# Swapping side chains in a minibinder against a helix-turn-helix regulator

The target is a helix-turn-helix transcriptional regulator from Hamadaea.

Target sequence: MAHDDCYGFVSDCRIRAVTELLSHTWDPVVLIALRPGPQRRSTLITAIGDISDKALTESLRRLTDRGLVTRTSESTARNVEYRLTPVGASLVQGPLATIGQWAMDHGDELLEPAAA

Starting binder, the first template: MEIEELIKTVKKYRREVAKLADKASDEQKSIIMIVMIATYYHFFLDGPENPKALKKIIRLLKKLIEKLKKSQ

A model of the two together, with the target as the first chain:
């Protein structure tokens, strides 16, 4: 049972990174919070609210590992900032924006029982 | 309905959703994620300075909370 390849229905591991983004509640939120530009960890916690230190750490690790977020290359330990990579920014500006707007437009329908 | 009160209400409801999400089924987690994307995206884009956006966000969060409580 080889697990290192992304071979199967979808042959591109980058496509799997997108679907796995939607498997973790906080990952899209962290990406969205980085839209204005580079942010320190403390700023992200304040901006998002109700995210634990552990959840934010895990989210940033996953997003960095998948190439959606990067740490500043010039960081001292005291000045570490996170920012969107070009692919991460594209996800925020494209799919996440579309999902967000769609849910604002149709959220009432999604959250109501179907009519009899 | 001052902007500050609307922001406080959004944060209150987001906190309640986070608590309910701990008990949510996989199906419920999908709708939670969609609503969280919507509410965070539009909060950062349009509110905290836009009362119309904040009111829409509050409406969505209230409906989600009500739906989750009926299932739990």
């Amino acid at each position: 049972m080889a697990h290192d390849d992304c071979y199967g229905f979808v042959s591109d591991c980058r496509i799997r990174a997108v679907t796995e983004l939607l498997s973790h509640t906080w990952d899209p939120v962290v990406l969205i919070a980085l839209r204005p530009g580079p942010q320190r960890r403390s700023t992200l916690i304040t901006a998002i609210g109700d995210i634990s230190d552990k959840a934010l750490t895990e989210s940033l690790r996953r997003l960095t590992d998948r190439g959606l977020v990067t740490r500043t290359s010039e960081s001292t330990a005291r000045n570490v900032e996170y920012r969107l990579t070009p692919v991460g920014a594209s996800l925020v500006q494209g799919p996440l924006a579309t999902i967000g707007q769609w849910a604002m437009d149709h959220g009432d329908e999604l959250l109501e029982p179907a009519a009899a | 309905m001052e902007i500050e009160e609307l922001i406080k209400t959004v944060k209150k409801y987001r906190r309640e959703v986070a608590k309910l999400a701990d008990k949510a089924s996989d199906e419920q987690k999908s709708i939670i994620m969609i609503v969280m994307i919507a509410t965070y995206y539009h909060f950062f884009l349009d509110g905290p300075e836009n009362p119309k956006a904040l009111k829409k966000i509050i409406r969505l969060l209230k409906k989600l909370i009500e739906k989750l409580k009926k299932s739990q």

All structures here, and all verdicts on whether a swap strengthens, weakens or maintains binding, are computed rather than measured.

## Trial 1: A38->Y, L45->E

How do these two binder swaps fare? They underperform badly in silico, yielding no reliable complex. Binder A38 sat against target G100 and M104, where tyrosine may not fit, and L45 touched target R35. Either swap could be responsible.

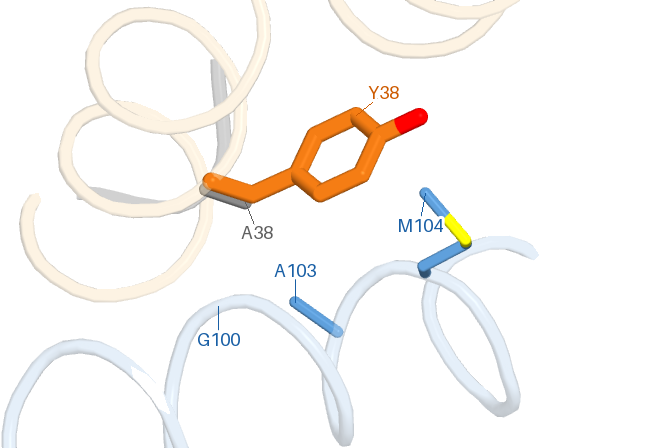
A38->Y near target G100, A103 and M104, with the old side chain gray, the new one orange and the target's residues blue. Here and below, any dashes link polar atoms that lie close in one sampled model; the text goes by what most predictions agree on, which may be fewer bonds.

## Trial 2: Y40->I, L45->F, I57->V, R59->K

What comes of four fairly conservative swaps? The design underperforms in silico. Binder I40 touches target V29, I32 and I48 but lacks tyrosine's hydrogen bond to the I48 backbone. F45 and V57 keep their predecessors' partners, while K59 drops the salt bridge to target D108, a possible cost.

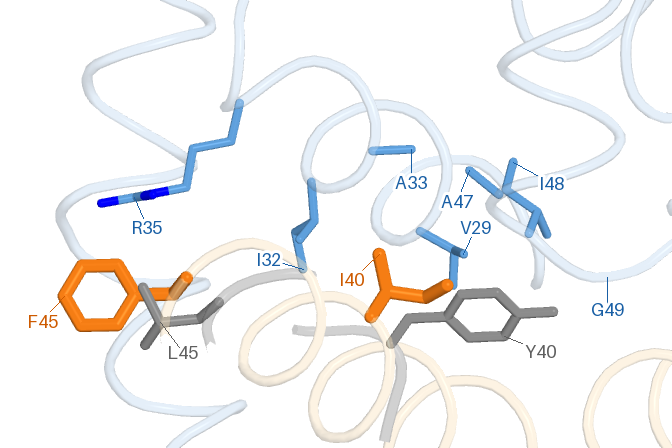
Y40->I and L45->F near target V29, I32, R35 and I48.

## Trial 3: R14->E, K56->M, R59->Q, L60->I

Can the binder spare three positive charges and reshape a leucine? In silico it underperforms severely, with no dependable placement on the target. Binder R14 lay near target D50, R59 paired with target D108, and K56 and L60 leaned on target M104. Removing positive charge beside acidic residues may contribute.

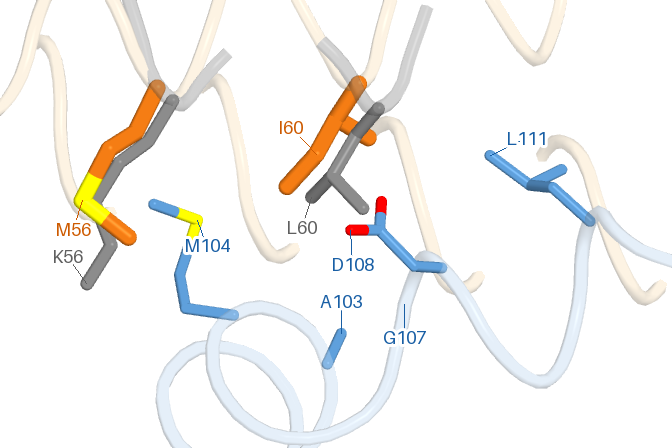
L60->I and K56->M near target M104, G107 and D108.

## Trial 4: Y40->L, A53->T

What do leucine and threonine bring here? The pair outperforms the template in silico and replaces it. Binder residue 40, in helix 2, trades target V29 and I48 for I32 and A33, while T53 makes no lasting contact. Binder R14 gains a hydrogen bond to the target A47 backbone, though R15 loses its salt bridge to target D50. Leucine may suit this nonpolar patch, but its effect is not isolated.

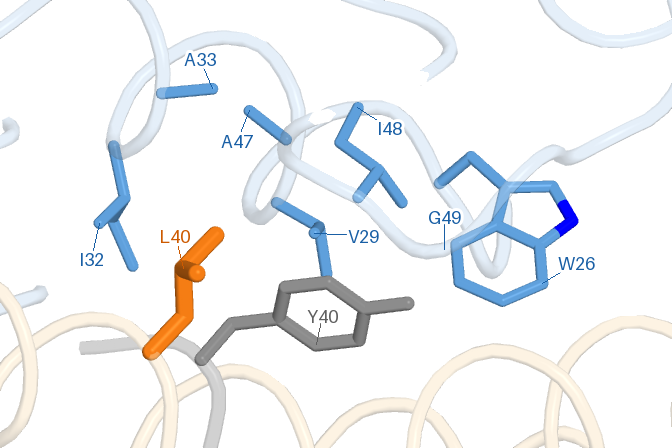
Y40->L near target V29, I32, A33 and I48.

## Trial 5: I37->Y, K67->M

How does a tyrosine in the middle of helix 2 do? With K67->M, it underperforms in silico. Binder I37 nestled against target P28, I32 and I99. Y37 loses I99 but reaches more residues and hydrogen-bonds to the target backbone at L96 and A97. Residue 67 stays peripheral. The added contacts do not explain the outcome, though burying a hydroxyl can be costly.

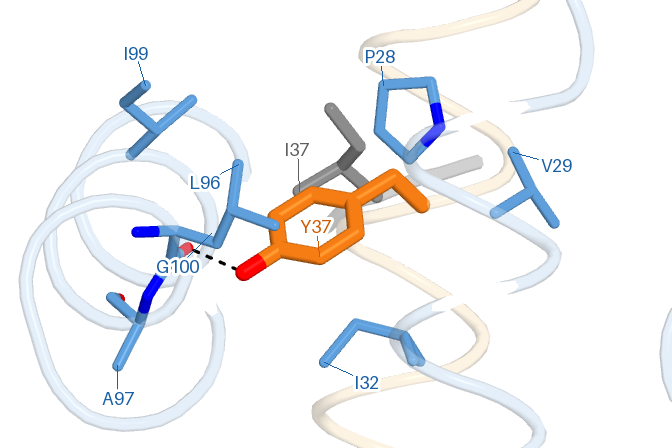
I37->Y near target P28, I32, L96, A97 and I99.

## Trial 6: A18->V, S30->M, Y41->L, H42->P

Where do four nonpolar replacements lead? They outperform the template in silico, and all are carried forward. Binder V18 moves from target I51 to W26 and G49, and L41 adds target G100 to I32 and A97. P42 gives up histidine's contacts with target G100, Q101 and M104, and residue 30 remains off the interface. Snugger nonpolar packing could account for the gain.

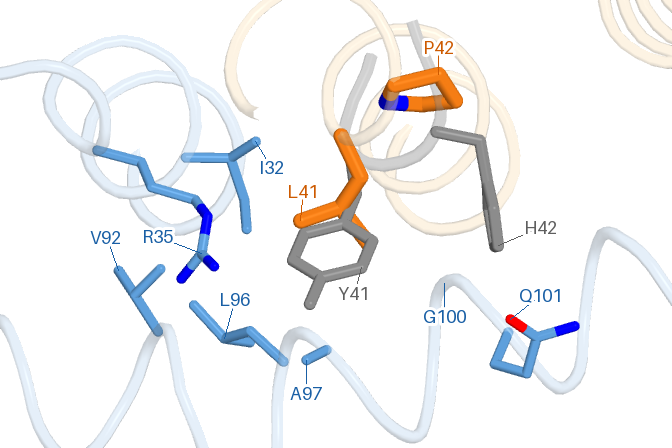
Y41->L and H42->P near target I32, A97, G100 and Q101.

## Trial 7: F44->I, K56->V, K63->Y, K67->D

What happens when three lysines and a phenylalanine go? The result underperforms by a wide margin in silico. Binder Y63 keeps target L111 but loses the salt bridges to D108 and E112, and V56 loses a hydrogen bond to the target M104 backbone. I44 shifts toward target I32 and R35, while D67 has no stable partner. Lost charge pairing is a likely contributor.

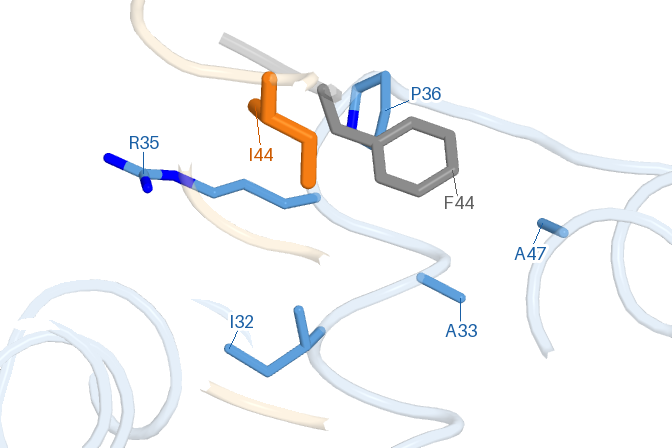
F44->I near target I32, A33, R35 and P36.

## Trial 8: R59->Y, L60->K

Can helix 3 move its positive charge along by one residue? This version underperforms heavily in silico, and no trustworthy complex emerges. Binder R59 paired with target D108, and L60 rested on target M104, G107 and D108. The swaps remove that charge pair and put a charge where leucine packed; either might do harm.

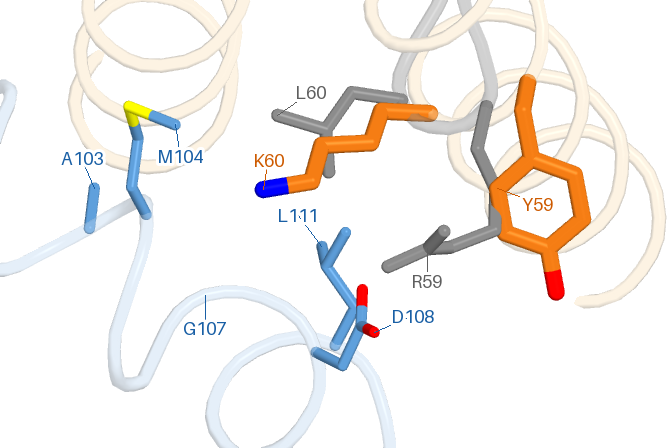
L60->K and R59->Y near target M104, G107 and D108.

## Trial 9: I34->K, L64->F

What if two aliphatic residues become lysine and phenylalanine? Again the design underperforms drastically in silico, without a credible binding position. Binder I34 touched target I99, and L64 touched target L111. Lysine beside a greasy side chain seems a poor match, though the bulkier F64 could also interfere.

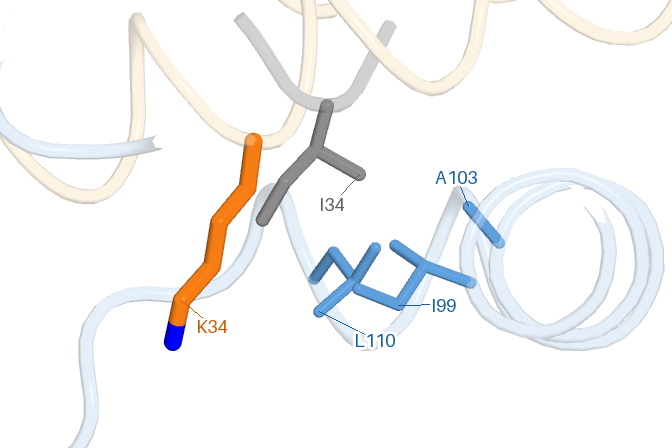
I34->K near target I99, A103 and L110.

## Trial 10: R15->D, K29->Y

How is a charge reversal in helix 1 received? Paired with K29->Y, it underperforms sharply in silico. Binder R15 lay against target G49 and D50. D15 keeps G49 but sets its negative charge close to D50, suggesting repulsion. Binder residue 29 touches target T25 both before and after.

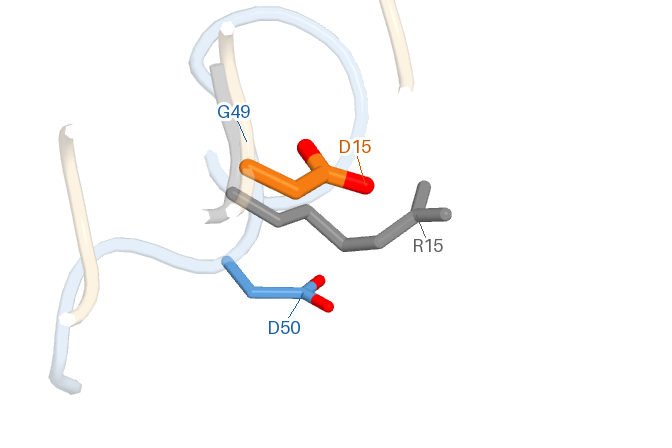
R15->D near target G49 and D50.

## Trial 11: V35->W, K63->H

What do two ring-bearing side chains achieve? In silico, the design greatly underperforms the template. Binder V35 only grazed target L111, whereas W35 spreads over A103, G107, L110 and L111. Binder H63 loses the salt bridges to target D108 and E112, as Y63 did. That loss, or crowding by tryptophan, may outweigh the extra contact.

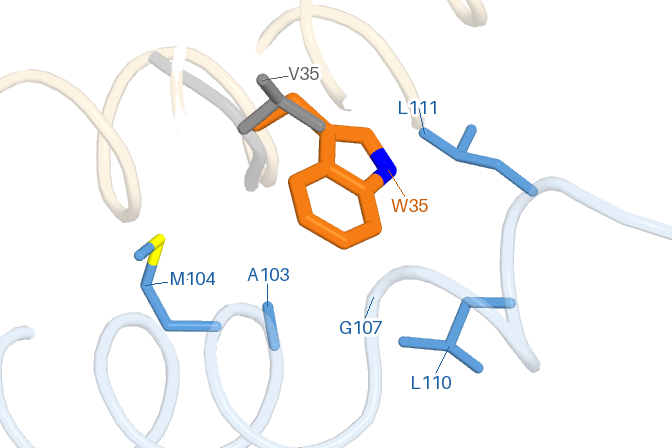
V35->W near target A103, G107, L110 and L111.

## Trial 12: F44->W, L60->F

How do larger side chains fare at these positions? They underperform in silico. Binder W44 trades target A33 for R35 and keeps P36. F60 keeps target M104 and G107 but exchanges D108 for L111, and binder I37 loses target L96. The bulk may nudge the helices out of place, though these modest shifts leave the cause unclear.

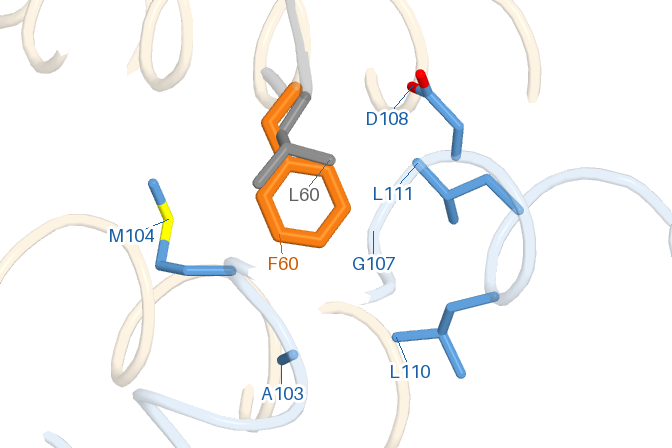
L60->F near target M104, G107, D108 and L111.

## Trial 13: M36->I, R59->N

What follows from shortening two long side chains? The design underperforms substantially in silico. Binder M36 spanned target W26, V29 and I48, but I36 reaches only V29. Binder N59 no longer pairs with target D108. Reach probably matters at one or both sites.

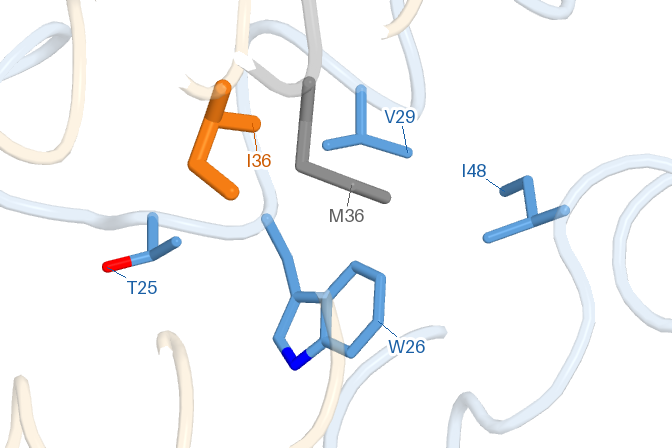
M36->I near target W26, V29 and I48.

## Trial 14: R14->Q, R15->K, M30->S, F44->G

Does it matter if residue 44 loses its side chain amid three other swaps? The design performs about level in silico, so the template stays. Binder G44 only brushes the target, Q14 loses the hydrogen bond to the target A47 backbone, and S30 remains out of contact. K15 forms a salt bridge with target D50. Either the ring contributes little or such gains offset its loss.

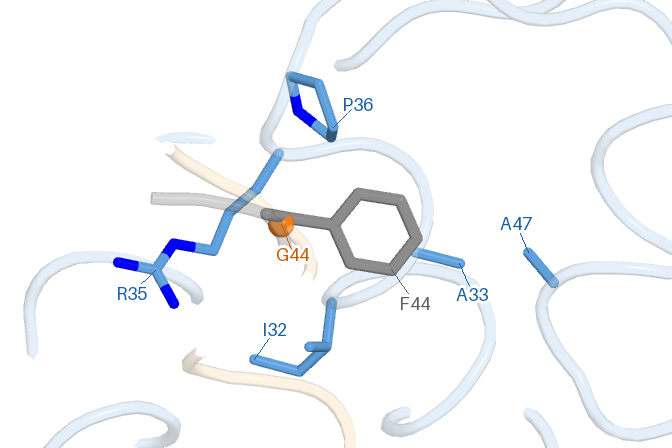
F44->G near target A33, R35 and P36.

## Trial 15: R14->Q, V35->I, D46->N, I57->K

How does R14->Q fare in different company? This set outperforms the template in silico and takes its place. Binder N46 gains a hydrogen bond to target Q101, where aspartate had no stable partner. K57 still touches target M104, I35 still grazes target L111, and Q14 again loses its backbone hydrogen bond. The new bond may help, as may added positive charge near the target's acidic helix.

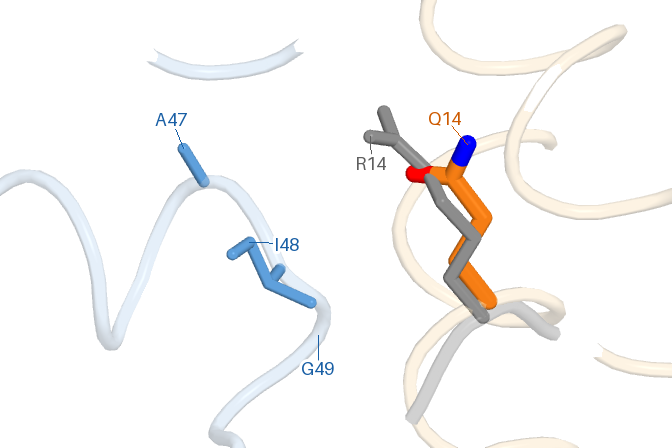
R14->Q near target A47, I48 and G49.

## Trial 16: K29->H, M33->F, M36->N, R59->K

What happens when two methionines change along with two basic residues? The design underperforms markedly in silico. Binder F33 keeps target L22 and P28 but loses T25, N36 abandons target W26 and V29, and H29 stays marginal. K59 retains the salt bridge to target D108 this time, which points toward lost nonpolar packing.

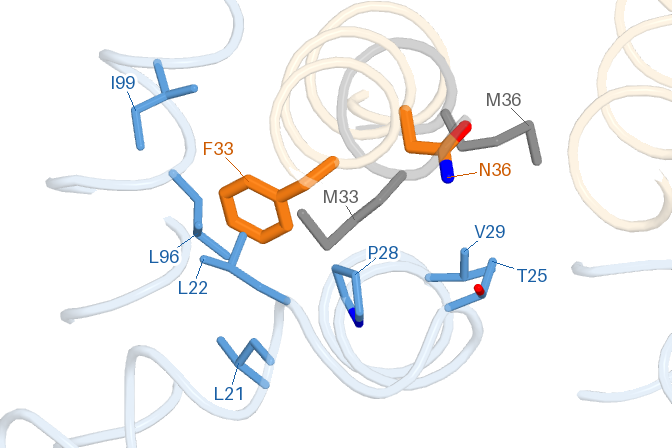
M33->F and M36->N near target L22, T25, P28 and V29.

## The resulting design

The best design overall comes from trial 15 and also carries the swaps of trials 4 and 6. It far outperforms the starting binder in silico, with a confidently modelled interface.

Final sequence: MEIEELIKTVKKYQREVVKLADKASDEQKMIIMIIMIATLLPFFLNGPENPKTLKKKIRLLKKLIEKLKKSQ

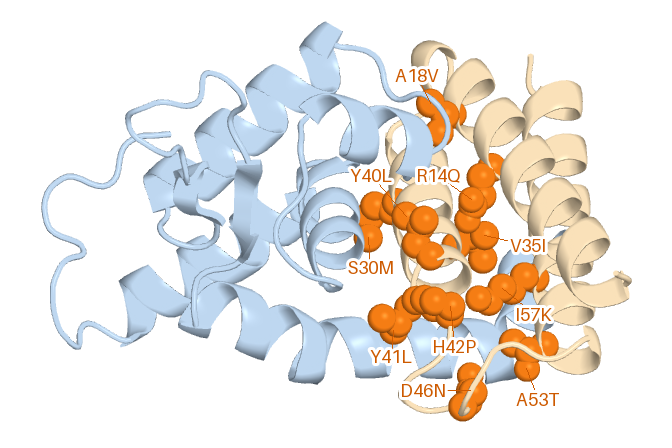
The whole final complex, with the target pale blue, the binder pale orange and side chains that differ from the start as orange spheres.

## What this target wants

The predictions favor a largely aliphatic binder face around helix 2. Binder M33 and M36 cover target L22, W26, P28 and V29, while I34, I37 and L41 meet target I32, L96, A97 and I99. A small A38 sits against target G100 and M104, and V18 adds packing on target W26.

On binder helix 3, they favor leucines at 60 and 64 against target M104 and L111, with R59 and K63 pairing with target D108. A positive residue at binder 15 suits target D50, and N46 offers a hydrogen bond to target Q101. Binder positions 14, 30 and 44 appear more tolerant.

The predictions argue against large aromatics at binder 35, 37, 38 and 60, charged or polar replacements at 34, 36 and 60, an acid at 15, and loss of charge at 59 or 63. Every trial combined swaps, so these preferences remain inferences.